A nanobody against a VTC domain-containing protein

The site on this VTC domain-containing protein posed a mixed chemical problem. Its strands carried arginines and lysines interspersed with tyrosines and a few acids, while the neighboring helices contributed leucines and alanines. A nanobody had to cover the nonpolar surface while compensating every charged group that it shielded from water. All structures and binding outcomes described here came from computation, with no experimental measurement behind them.

Target sequence: MMKTSPTPLSSLPAELERFEKITLEELKNSDAQLLNRKERKFLMTRAQFSELLTGLSGSYRVLEIDHSRMSRYSTDYYDTDSFLTYLQHHNGKANRFKLRVRHYLSSGDSYLEIKEKRNTGNTMKRRIPVEGDTKLSEPAPEAFLSSAFPYDYRAFHPVLTTDYTRVTLVARDHPERITFDLDLSFQTDECEYSYPDVVVGEIKHNCPLRQSPAGALLHTLGIRSTSFSKYCTGISLTRTQVKHNRFKKNLLLLDKLSRGGTCIC

Starting nanobody, numbered sequentially along the chain: EVQLVESGGGLVQPGGSLTLSCAASGFTVSSYDMAWYRQAPGKKRELVAGIRRRGKTAYMDSVKGRFTISRDNAKNSVYLQMNSLRAEDTAVYYCATNGGTLDLPGMVWGQGTLVTVSS

Predicted structure:
């Protein structure tokens, strides 16, 4: 008896039904004060995620798109043969870049994105819409990269795909957005690592985190912030020949939380 | 309701000029990066010009020196001045923005305005 892959999307946690919805249109009409935002990342179990949701329903609204509070994402990361941007992150370069194509699988939208981490701790993102099968040499990607990406894009090619299901919360009364990424997997042509029991939380904020109900509850639950990077973690897992000692703590945490994770290599 | 409405398209001879307008409602244009895109028949939609919320502009190479993007905050509008028009500039032109949430799907697009450059 063979079971078809992929793993079905996890059922919606009952806790999400308690949240007031926010529509995509409403969220896009809000103030743009999150454009130069600070980010804090957290790793937790599915059980901790459910507990967190129970405490947050009064303070946050949940994004609903096409009657779903959960959205499928797939991201293709690009790097050079020598893993230039991975190594810059690994080696602690403060001003660094990531190049990716992100697919919003429910809507069919895809975007070529440049993510820049600045010395100030702020993250800047730029993107253009692209087709799902885009090549960086096409005119629009080329124009975008020539104007906004500091490296020779022609040396860049897909090196890692990440897939996950996202829940988005928006604070009712201050400028804060939280994402939770479930069913995380990392894929290359040869390998797939899946983490169904791990949830990646990210708080995007312009105000001190001590003013965040989520920040307070994470602290109460003993969930500490981390410097987690999906890209660097995925490369560390799938490309054993590159150095990864700077990510060892996060890899150990991921392994500790991963009671049902799998590797197919 | 968030809307972008383009106007100013039409038929023009090579070497001519047009000014495209994009009237925004439901949000403040100075709070977002704004852009003009175009799509010729059978081709993919392409970025033409952009203006960042803080005012810096950028252009695709084929329109540099001929096209100028600008913004009028009092009228909540974005403009594209197109000079020295060529046949290859024939396309439907769209005003667009990502909005303030760059980790969500969907651009905000106008309906488009047709520019035809033909003798």
């Amino acid at each position: 008896m063979m079971k078809t892959s992929p793993t079905p999307l996890s059922s919606l946690p009952a806790e999400l039904e308690r949240f007031e919805k926010i529509t995509l249109e409403e969220l896009k009409n809000s103030d743009a004060q999150l454009l130069n935002r600070k980010e804090r990342k957290f790793l937790m179990t599915r059980a901790q995620f459910s507990e967190l949701l129970t405490g947050l329903s009064g303070s946050y609204r949940v994004l609903e798109i096409d009657h779903s509070r959960m959205s499928r994402y797939s991201t293709d990361y690009y790097d050079t043969d020598s893993f230039l941007t991975y190594l810059q992150h690994h080696n602690g370069k403060a001003n660094r870049f990531k190049l990716r194509v992100r697919h919003y699988l429910s809507s069919g939208d895809s975007y070529l994105e440049i993510k820049e981490k600045r010395n100030t701790g702020n993250t800047m993102k730029r993107r253009i819409p692209v087709e799902g099968d885009t090549k960086l040499s096409e005119p629009a990607p080329e124009a975008f990269l020539s104007s906004a990406f500091p490296y020779d894009y022609r040396a860049f090619h897909p090196v890692l795909t990440t897939d996950y299901t996202r829940v988005t919360l928006v604070a009712r009364d201050h400028p804060e957005r939280i994402t939770f990424d479930l069913d995380l997997s990392f894929q290359t042509d040869e390998c797939e690592y899946s983490y169904p029991d791990v949830v990646v939380g990210e708080i995007k904020h312009n105000c001190p985190l001590r003013q965040s109900p989520a920040g307070a509850l994470l602290h109460t639950l003993g969930i500490r912030s981390t410097s987690f990077s999906k890209y660097c973690t995925g490369i560390s897992l799938t490309r054993t020949q590159v150095k990864h000692n700077r990510f060892k703590k996060n890899l150990l945490l991921l392994d500790k939380l991963s009671r049902g994770g799998t590797c197919i290599c | 309701e968030v809307q972008l409405v383009e106007s100013g398209g039409g038929l023009v001879q090579p070497g001519g000029s047009l000014t495209l307008s994009c009237a925004a409602s439901g949000f403040t244009v100075s709070s977002y990066d704004m852009a003009w895109y175009r799509q010729a028949p059978g081709k993919k939609r392409e970025l033409v010009a952009g203006i960042r919320r803080r005012g810096k502009t950028a252009y695709m190479d084929s329109v540099k020196g001929r096209f100028t993007i600008s913004r009028d905050n009092a009228k909540n509008s974005v403009y594209l001045q197109m000079n020295s028009l060529r046949a290859e500039d024939t396309a439907v032109y769209y005003c667009a923005t990502n909005g303030g949430t760059l980790d969500l799907p969907g651009m905000v697009w106008g309906q488009g305005t047709l520019v035809t450059v033909s003798s």

The starting design, which served as the first lead, engaged the target mainly through CDR3. Binder D103 formed salt bridges with target R177 and K204, binder L104 lay against target L24 and L27, and the loop's backbone supplied hydrogen bonds.

For the binder carrying T101R, the predicted association was disfavored relative to the current lead. This CDR3 threonine had only grazed target K28, R127 and R177, and the variant could not be placed with confidence. Since all those neighbors were basic, a long cationic side chain probably brought repulsion as well as crowding.

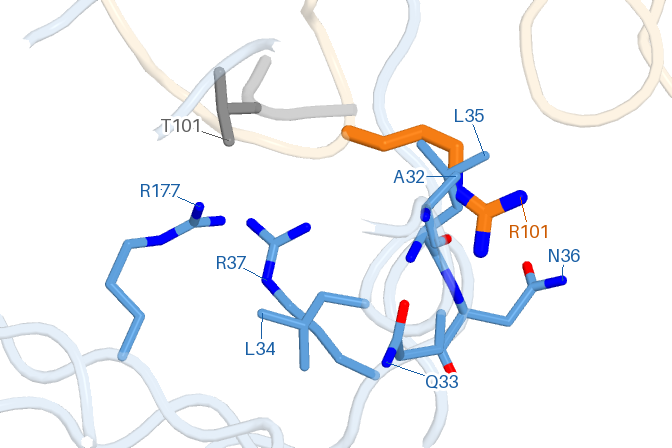
T101R laid onto the earlier pose, with the old side chain gray, the new one orange, and target residues including Q33, R37 and R177 blue. Throughout, dashed lines are the polar contacts of just the one model drawn; the text counts only contacts that most of the models share.

Given G106D, predicted binding dropped. The backbone of this CDR3 glycine had hydrogen-bonded to target K28, D109 and Y111, whereas the variant had no reliable pose. So close an approach may have left little room for a side chain, especially an acid beside target D109.

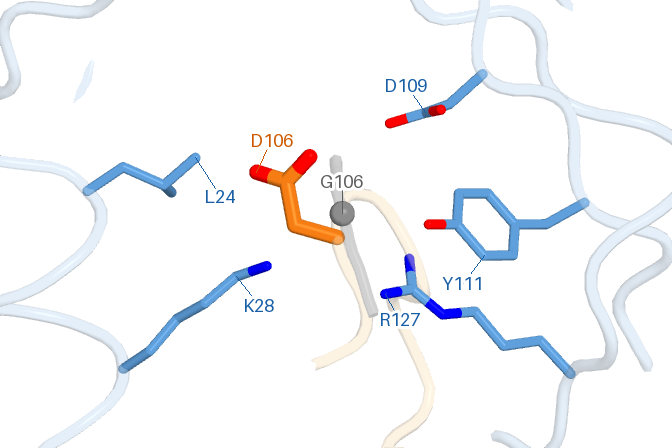
G106D laid onto the earlier pose near target K28, D109 and Y111.

P105V+G106H weakened modelled binding. In CDR3, binder P105 had rested against target Y104 and D109 and hydrogen-bonded through its backbone to target K28. The pair removed both the rigid ring and the adjacent glycine, plausibly distorting a turn. No trustworthy pose emerged, and the loss could not be assigned to either mutation alone.

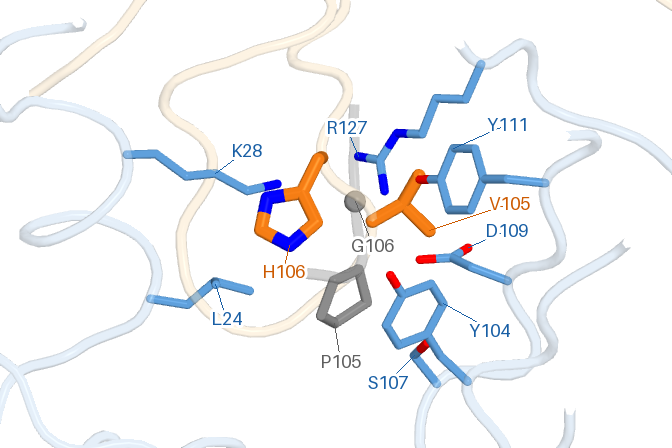
P105V+G106H laid onto the earlier pose among target K28, Y104, D109 and Y111.

The binder carrying G106Q was predicted to underperform the current lead. The glycine's backbone contacts again gave way to an uncertain placement. Because glutamine is neutral, charge alone could not explain the failures here, and a need for glycine's small size or backbone freedom seemed likelier.

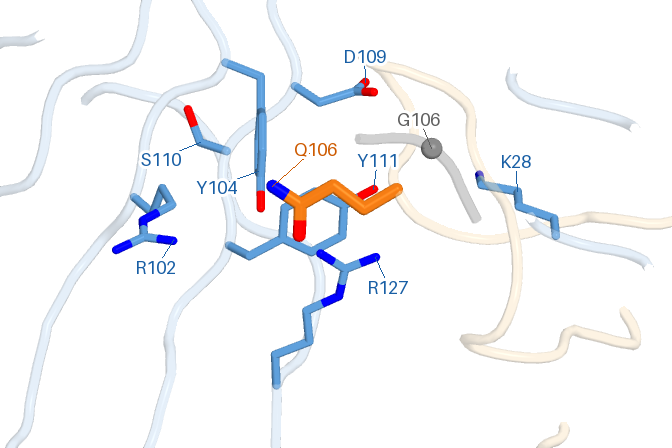
G106Q laid onto the earlier pose beside target K28, D109, Y111 and R127.

With S31D+N98M, computed affinity was neither appreciably raised nor lowered. Binder S31 in CDR1 had brushed target L35, and the aspartate found no steady partner. In CDR3, binder N98 had packed against and hydrogen-bonded to target R127, while methionine only skimmed R127 and I128. Those asparagine contacts appeared dispensable, unless the mutations offset each other. Neither was carried forward.

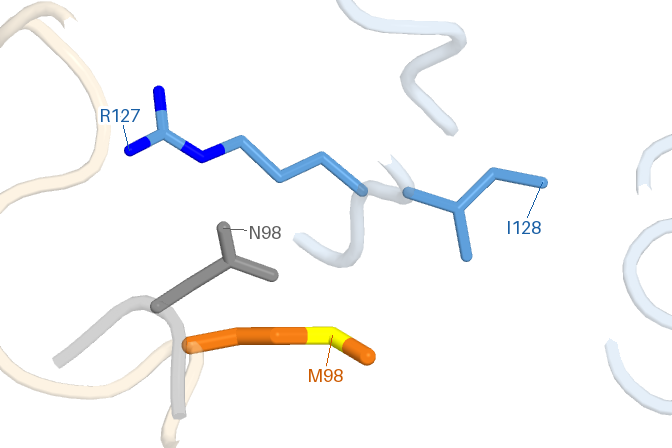
N98M beside target R127 and I128, with the old binder laid onto the new pose.

Once G99D was made, the predicted interaction was greatly strengthened, and this variant became the current lead. The CDR3 glycine had lacked a steady contact, and even the aspartate touched target K125 and R127 only lightly. The larger changes were on either side. Binder N98 exchanged its earlier contacts with target R127 for a backbone-to-backbone hydrogen bond, and binder G100 gained a similar bond to target K125.

I inferred that an acid suited this basic surface and helped the loop settle along the target strand. The gain came although binder L102 stopped packing against target K125 and binder D61 approached the like-charged target E142.

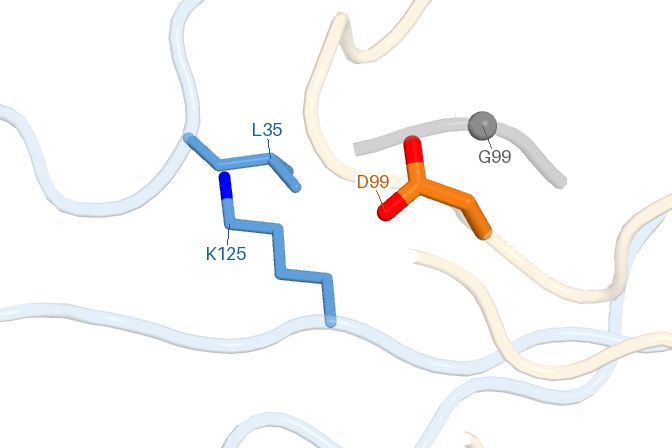
G99D near target L35 and K125, with the old binder laid onto the new pose.

For the binder carrying D99F, the modelled association was strongly disfavored relative to the current lead. Phenylalanine left the aspartate's neighbors to lean on target K28. The backbone pairing of binder N98 and G100 with the strand disappeared, although N98 made other contacts with target R127. Added nonpolar surface apparently could not replace the charge and the pairing.

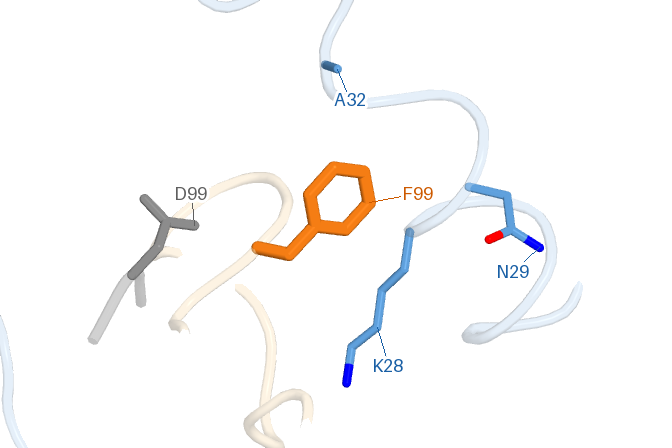
D99F near target K28, N29 and A32, with the old binder laid onto the new pose.

Given D99P, predicted binding dropped sharply. Proline made only a glancing contact with target D31, to which the backbone of binder T101 now hydrogen-bonded. The strand pairing was lost again, as was a backbone bond from binder L102 to target R177. Glycine, phenylalanine and proline had all lacked that pairing, suggesting that aspartate supported it.

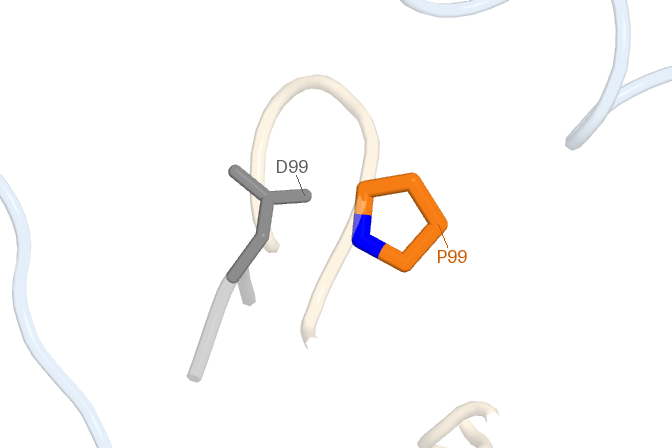
D99P with the old binder laid onto the new pose and no target residue close enough to draw.

G106Y+M107K greatly weakened computed binding. The new CDR3 tyrosine packed against target L24 and K28 and hydrogen-bonded to target D31, but the glycine's backbone bonds to target K28 and D109 were gone, as was that of binder P105 to K28. Lysine kept the methionine's contact with target P129 but not with Y111. Either mutation could have been costly, and the tyrosine's new contacts did not rescue the pair.

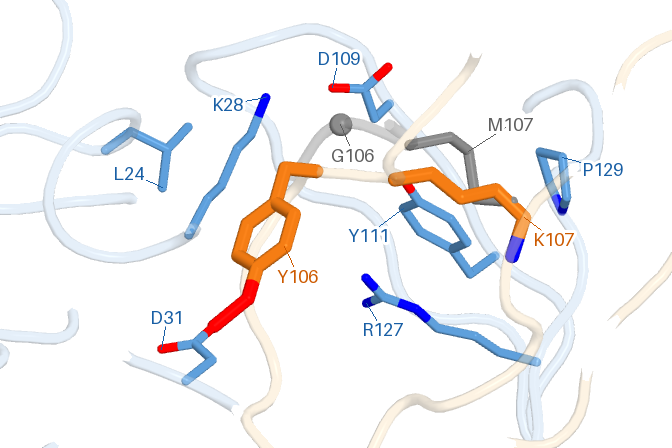
G106Y+M107K among target L24, K28, D31, Y111 and P129.

The binder carrying G100W+L102Q was predicted to underperform the current lead by a wide margin. Within CDR3, tryptophan traded the glycine's backbone bond to target K125 for packing against target A32. Glutamine gave up the leucine's contacts with target R177 for others with Y104, K125 and R127. The pose shifted, and binder N98 lost its backbone pairing while binder D103 lost a salt bridge to target R102. The cost may have lain in this wider rearrangement.

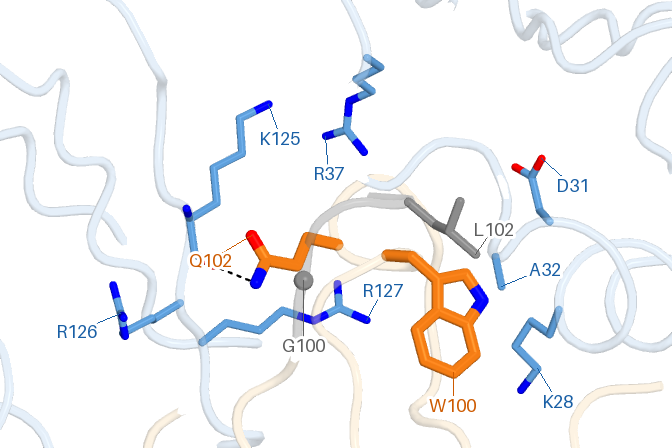
G100W+L102Q near target A32, K125, R126 and R127.

With L104Y, expected affinity was much lower than that of the current lead. The CDR3 leucine had nestled against target L24, L27 and K28. Tyrosine kept the two leucines and reached target L63, T168 and R177, hydrogen-bonding to T168. However, binder N98 and G100 lost their strand pairing, and binder P105 its bond to target K28. Accommodating the larger ring probably pulled the loop out of register.

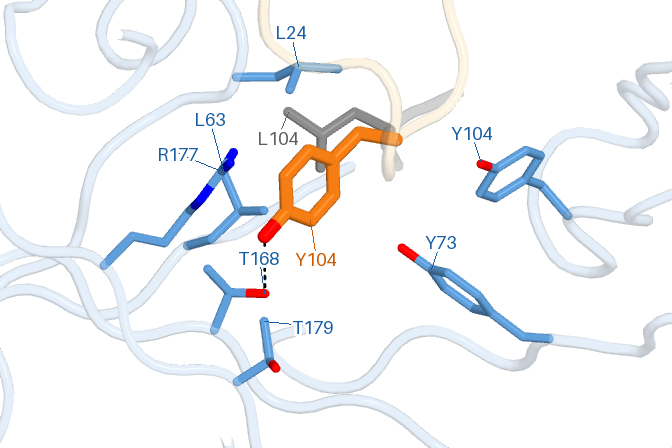
Binder L104Y among target L24, L63, T168 and R177.

Once P105A was made, the predicted interaction was severely undermined. Proline had lain against target I65 and Y104, with its backbone bonded to target K28, and the alanine variant yielded no dependable pose. This single mutation suggested that the ring itself mattered, for packing, for restraining the loop, or both.

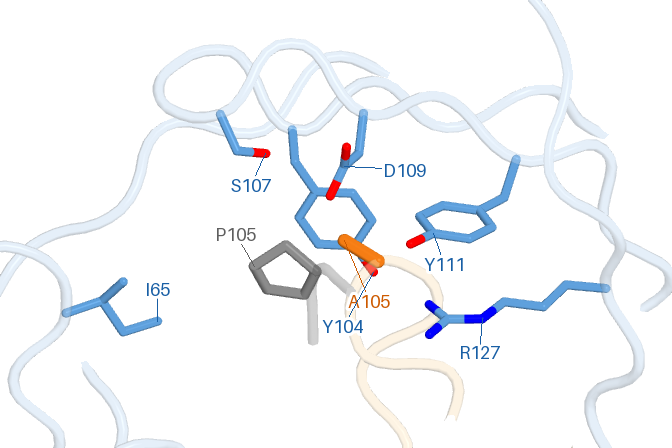
P105A laid onto the earlier pose near target I65, Y104 and D109.

For the binder carrying Y32F+R53L, the computed association was favored over the current lead, and both mutations were carried forward. In CDR1, tyrosine had only brushed target A32 and L35, whereas phenylalanine packed against target L34. In CDR2, arginine and leucine alike made slight contact with target M124. Better nonpolar packing and less positive charge were both plausible causes, but no variant separated them.

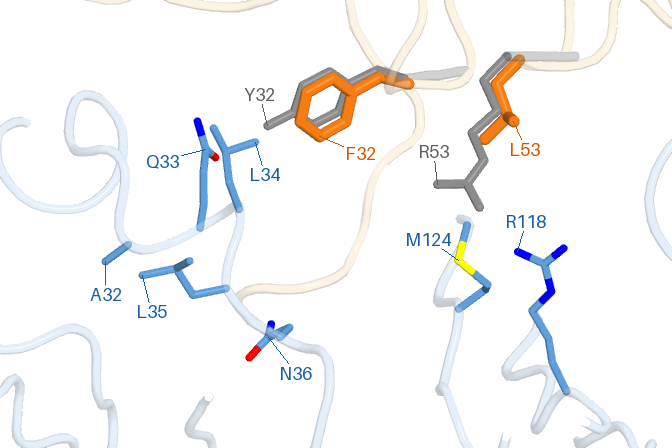
Y32F+R53L with target A32, L34, L35, R118 and M124.

Given L102H+G106E, modelled binding fell steeply. Binder L102 had rested on target Q33 and R177, and the backbone of binder G106 had bonded to target K28, D109, Y111 and R127. The variant could not be positioned reliably. The result fitted the other replacements of this glycine, though the histidine may also have contributed.

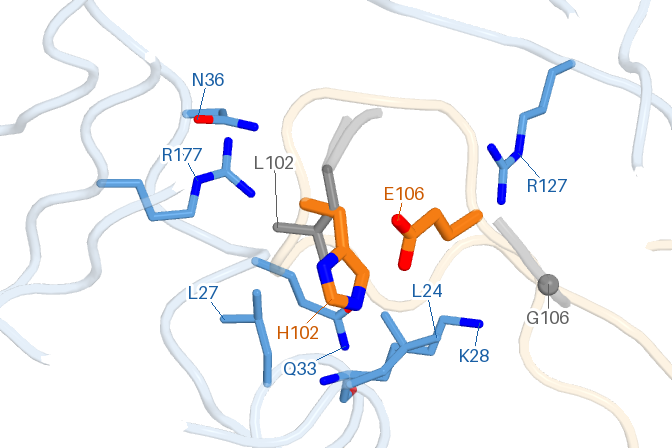
L102H+G106E laid onto the earlier pose near target K28, Q33, R127 and R177.

G26Y+P105N greatly weakened predicted binding. Binder G26 in CDR1 had scarcely reached target D31, while binder P105 had engaged target K28, I65 and Y104. No credible pose remained. In view of the alanine variant, I suspected the missing proline, without being able to exclude the tyrosine.

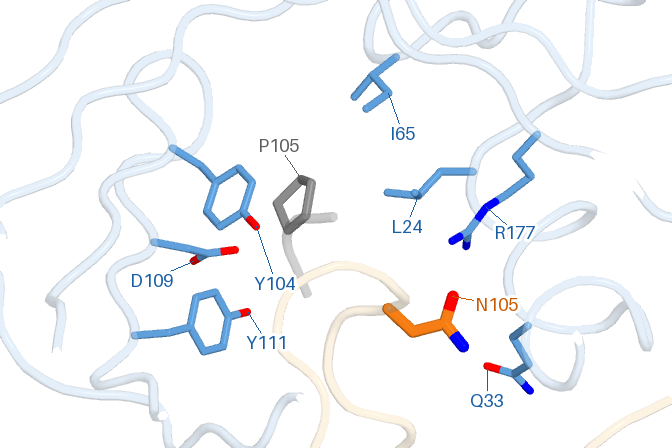
P105N laid onto the earlier pose among target L24, I65, Y104 and D109.

The binder carrying T101S+L102W was expected to underperform the current lead. In CDR3, serine lost the threonine's backbone bond to target R177 and only grazed K125, R177 and K204. Tryptophan made its own backbone bond to target R177, but packed against target D31 instead of Q33 and R177. Binder D103 also lost a salt bridge to target R166, so the pair may have disturbed the seating of this neighboring acid.

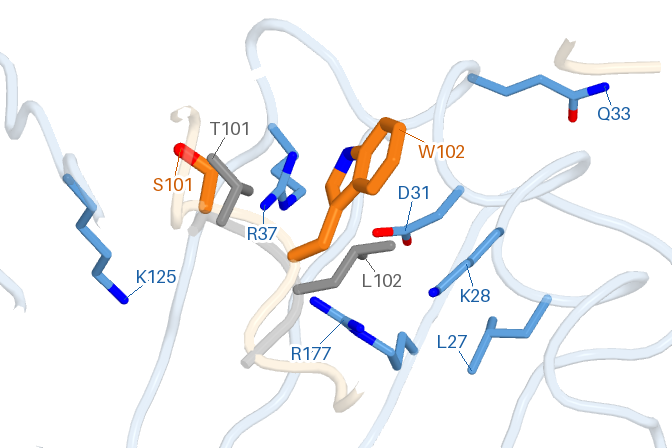
T101S+L102W near target D31, Q33, K125 and R177.

With R52T, predicted affinity was raised relative to the current lead, and the mutation was kept. The CDR2 arginine had hydrogen-bonded to the backbone of target S147, but sat close to the like-charged target R126. Threonine packed against S147 without that conflict. Binder L53 and M60 also settled against target M124 and A140, respectively, and binder D99 gained a backbone bond to target R127. Relief of repulsion and closer packing probably outweighed the lost hydrogen bond.

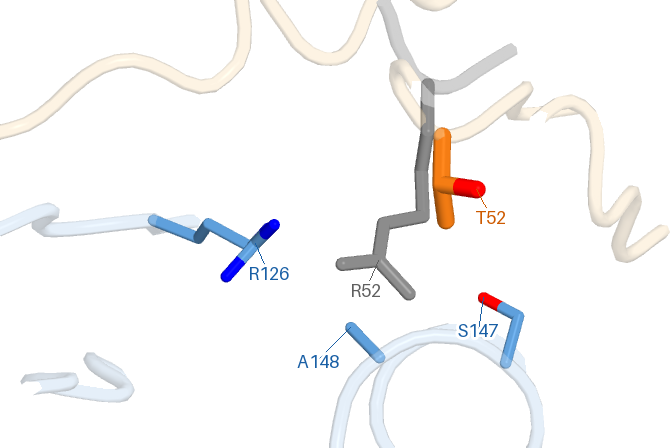
R52T beside target R126, S147 and A148.

The best design overall carried Y32F+R52T+R53L+G99D. It had a confidently modelled interface and was predicted to bind far better than the start.

Final sequence: EVQLVESGGGLVQPGGSLTLSCAASGFTVSSFDMAWYRQAPGKKRELVAGITLRGKTAYMDSVKGRFTISRDNAKNSVYLQMNSLRAEDTAVYYCATNDGTLDLPGMVWGQGTLVTVSS

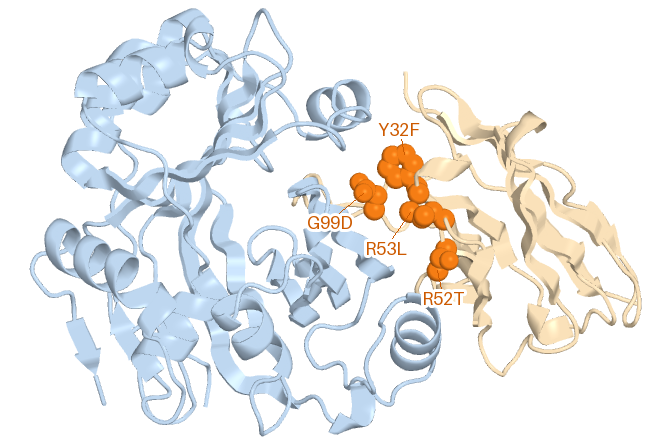
The whole final complex, with the target pale blue, the binder pale orange, and side chains differing from the start as orange spheres.

Taken together, the predictions favored a binder whose CDR3 backbone lay along target K125 and R127, with aspartate at binder position 99 and the pairing made by N98 and G100. Binder D103, although never varied, sat among salt bridges to target R100, R102, K125, R166 and K204. Beyond it, the preferred loop had leucine at 104 against target L24 and L27, proline at 105 against target I65 and Y104, and glycine at 106 for a close backbone approach. Binder L102 and M107 added packing against target R177 and against Y111 and P129, respectively, though neither was tested alone.

Outside CDR3, the predictions favored a small neutral threonine at binder position 52 and, as a pair, nonpolar residues at 32 and 53. They disfavored arginine at 52 or 101, any tested replacement of P105 or G106, and large aromatics in CDR3 that gained local contacts at the expense of the loop's backbone hydrogen bonds or salt bridges.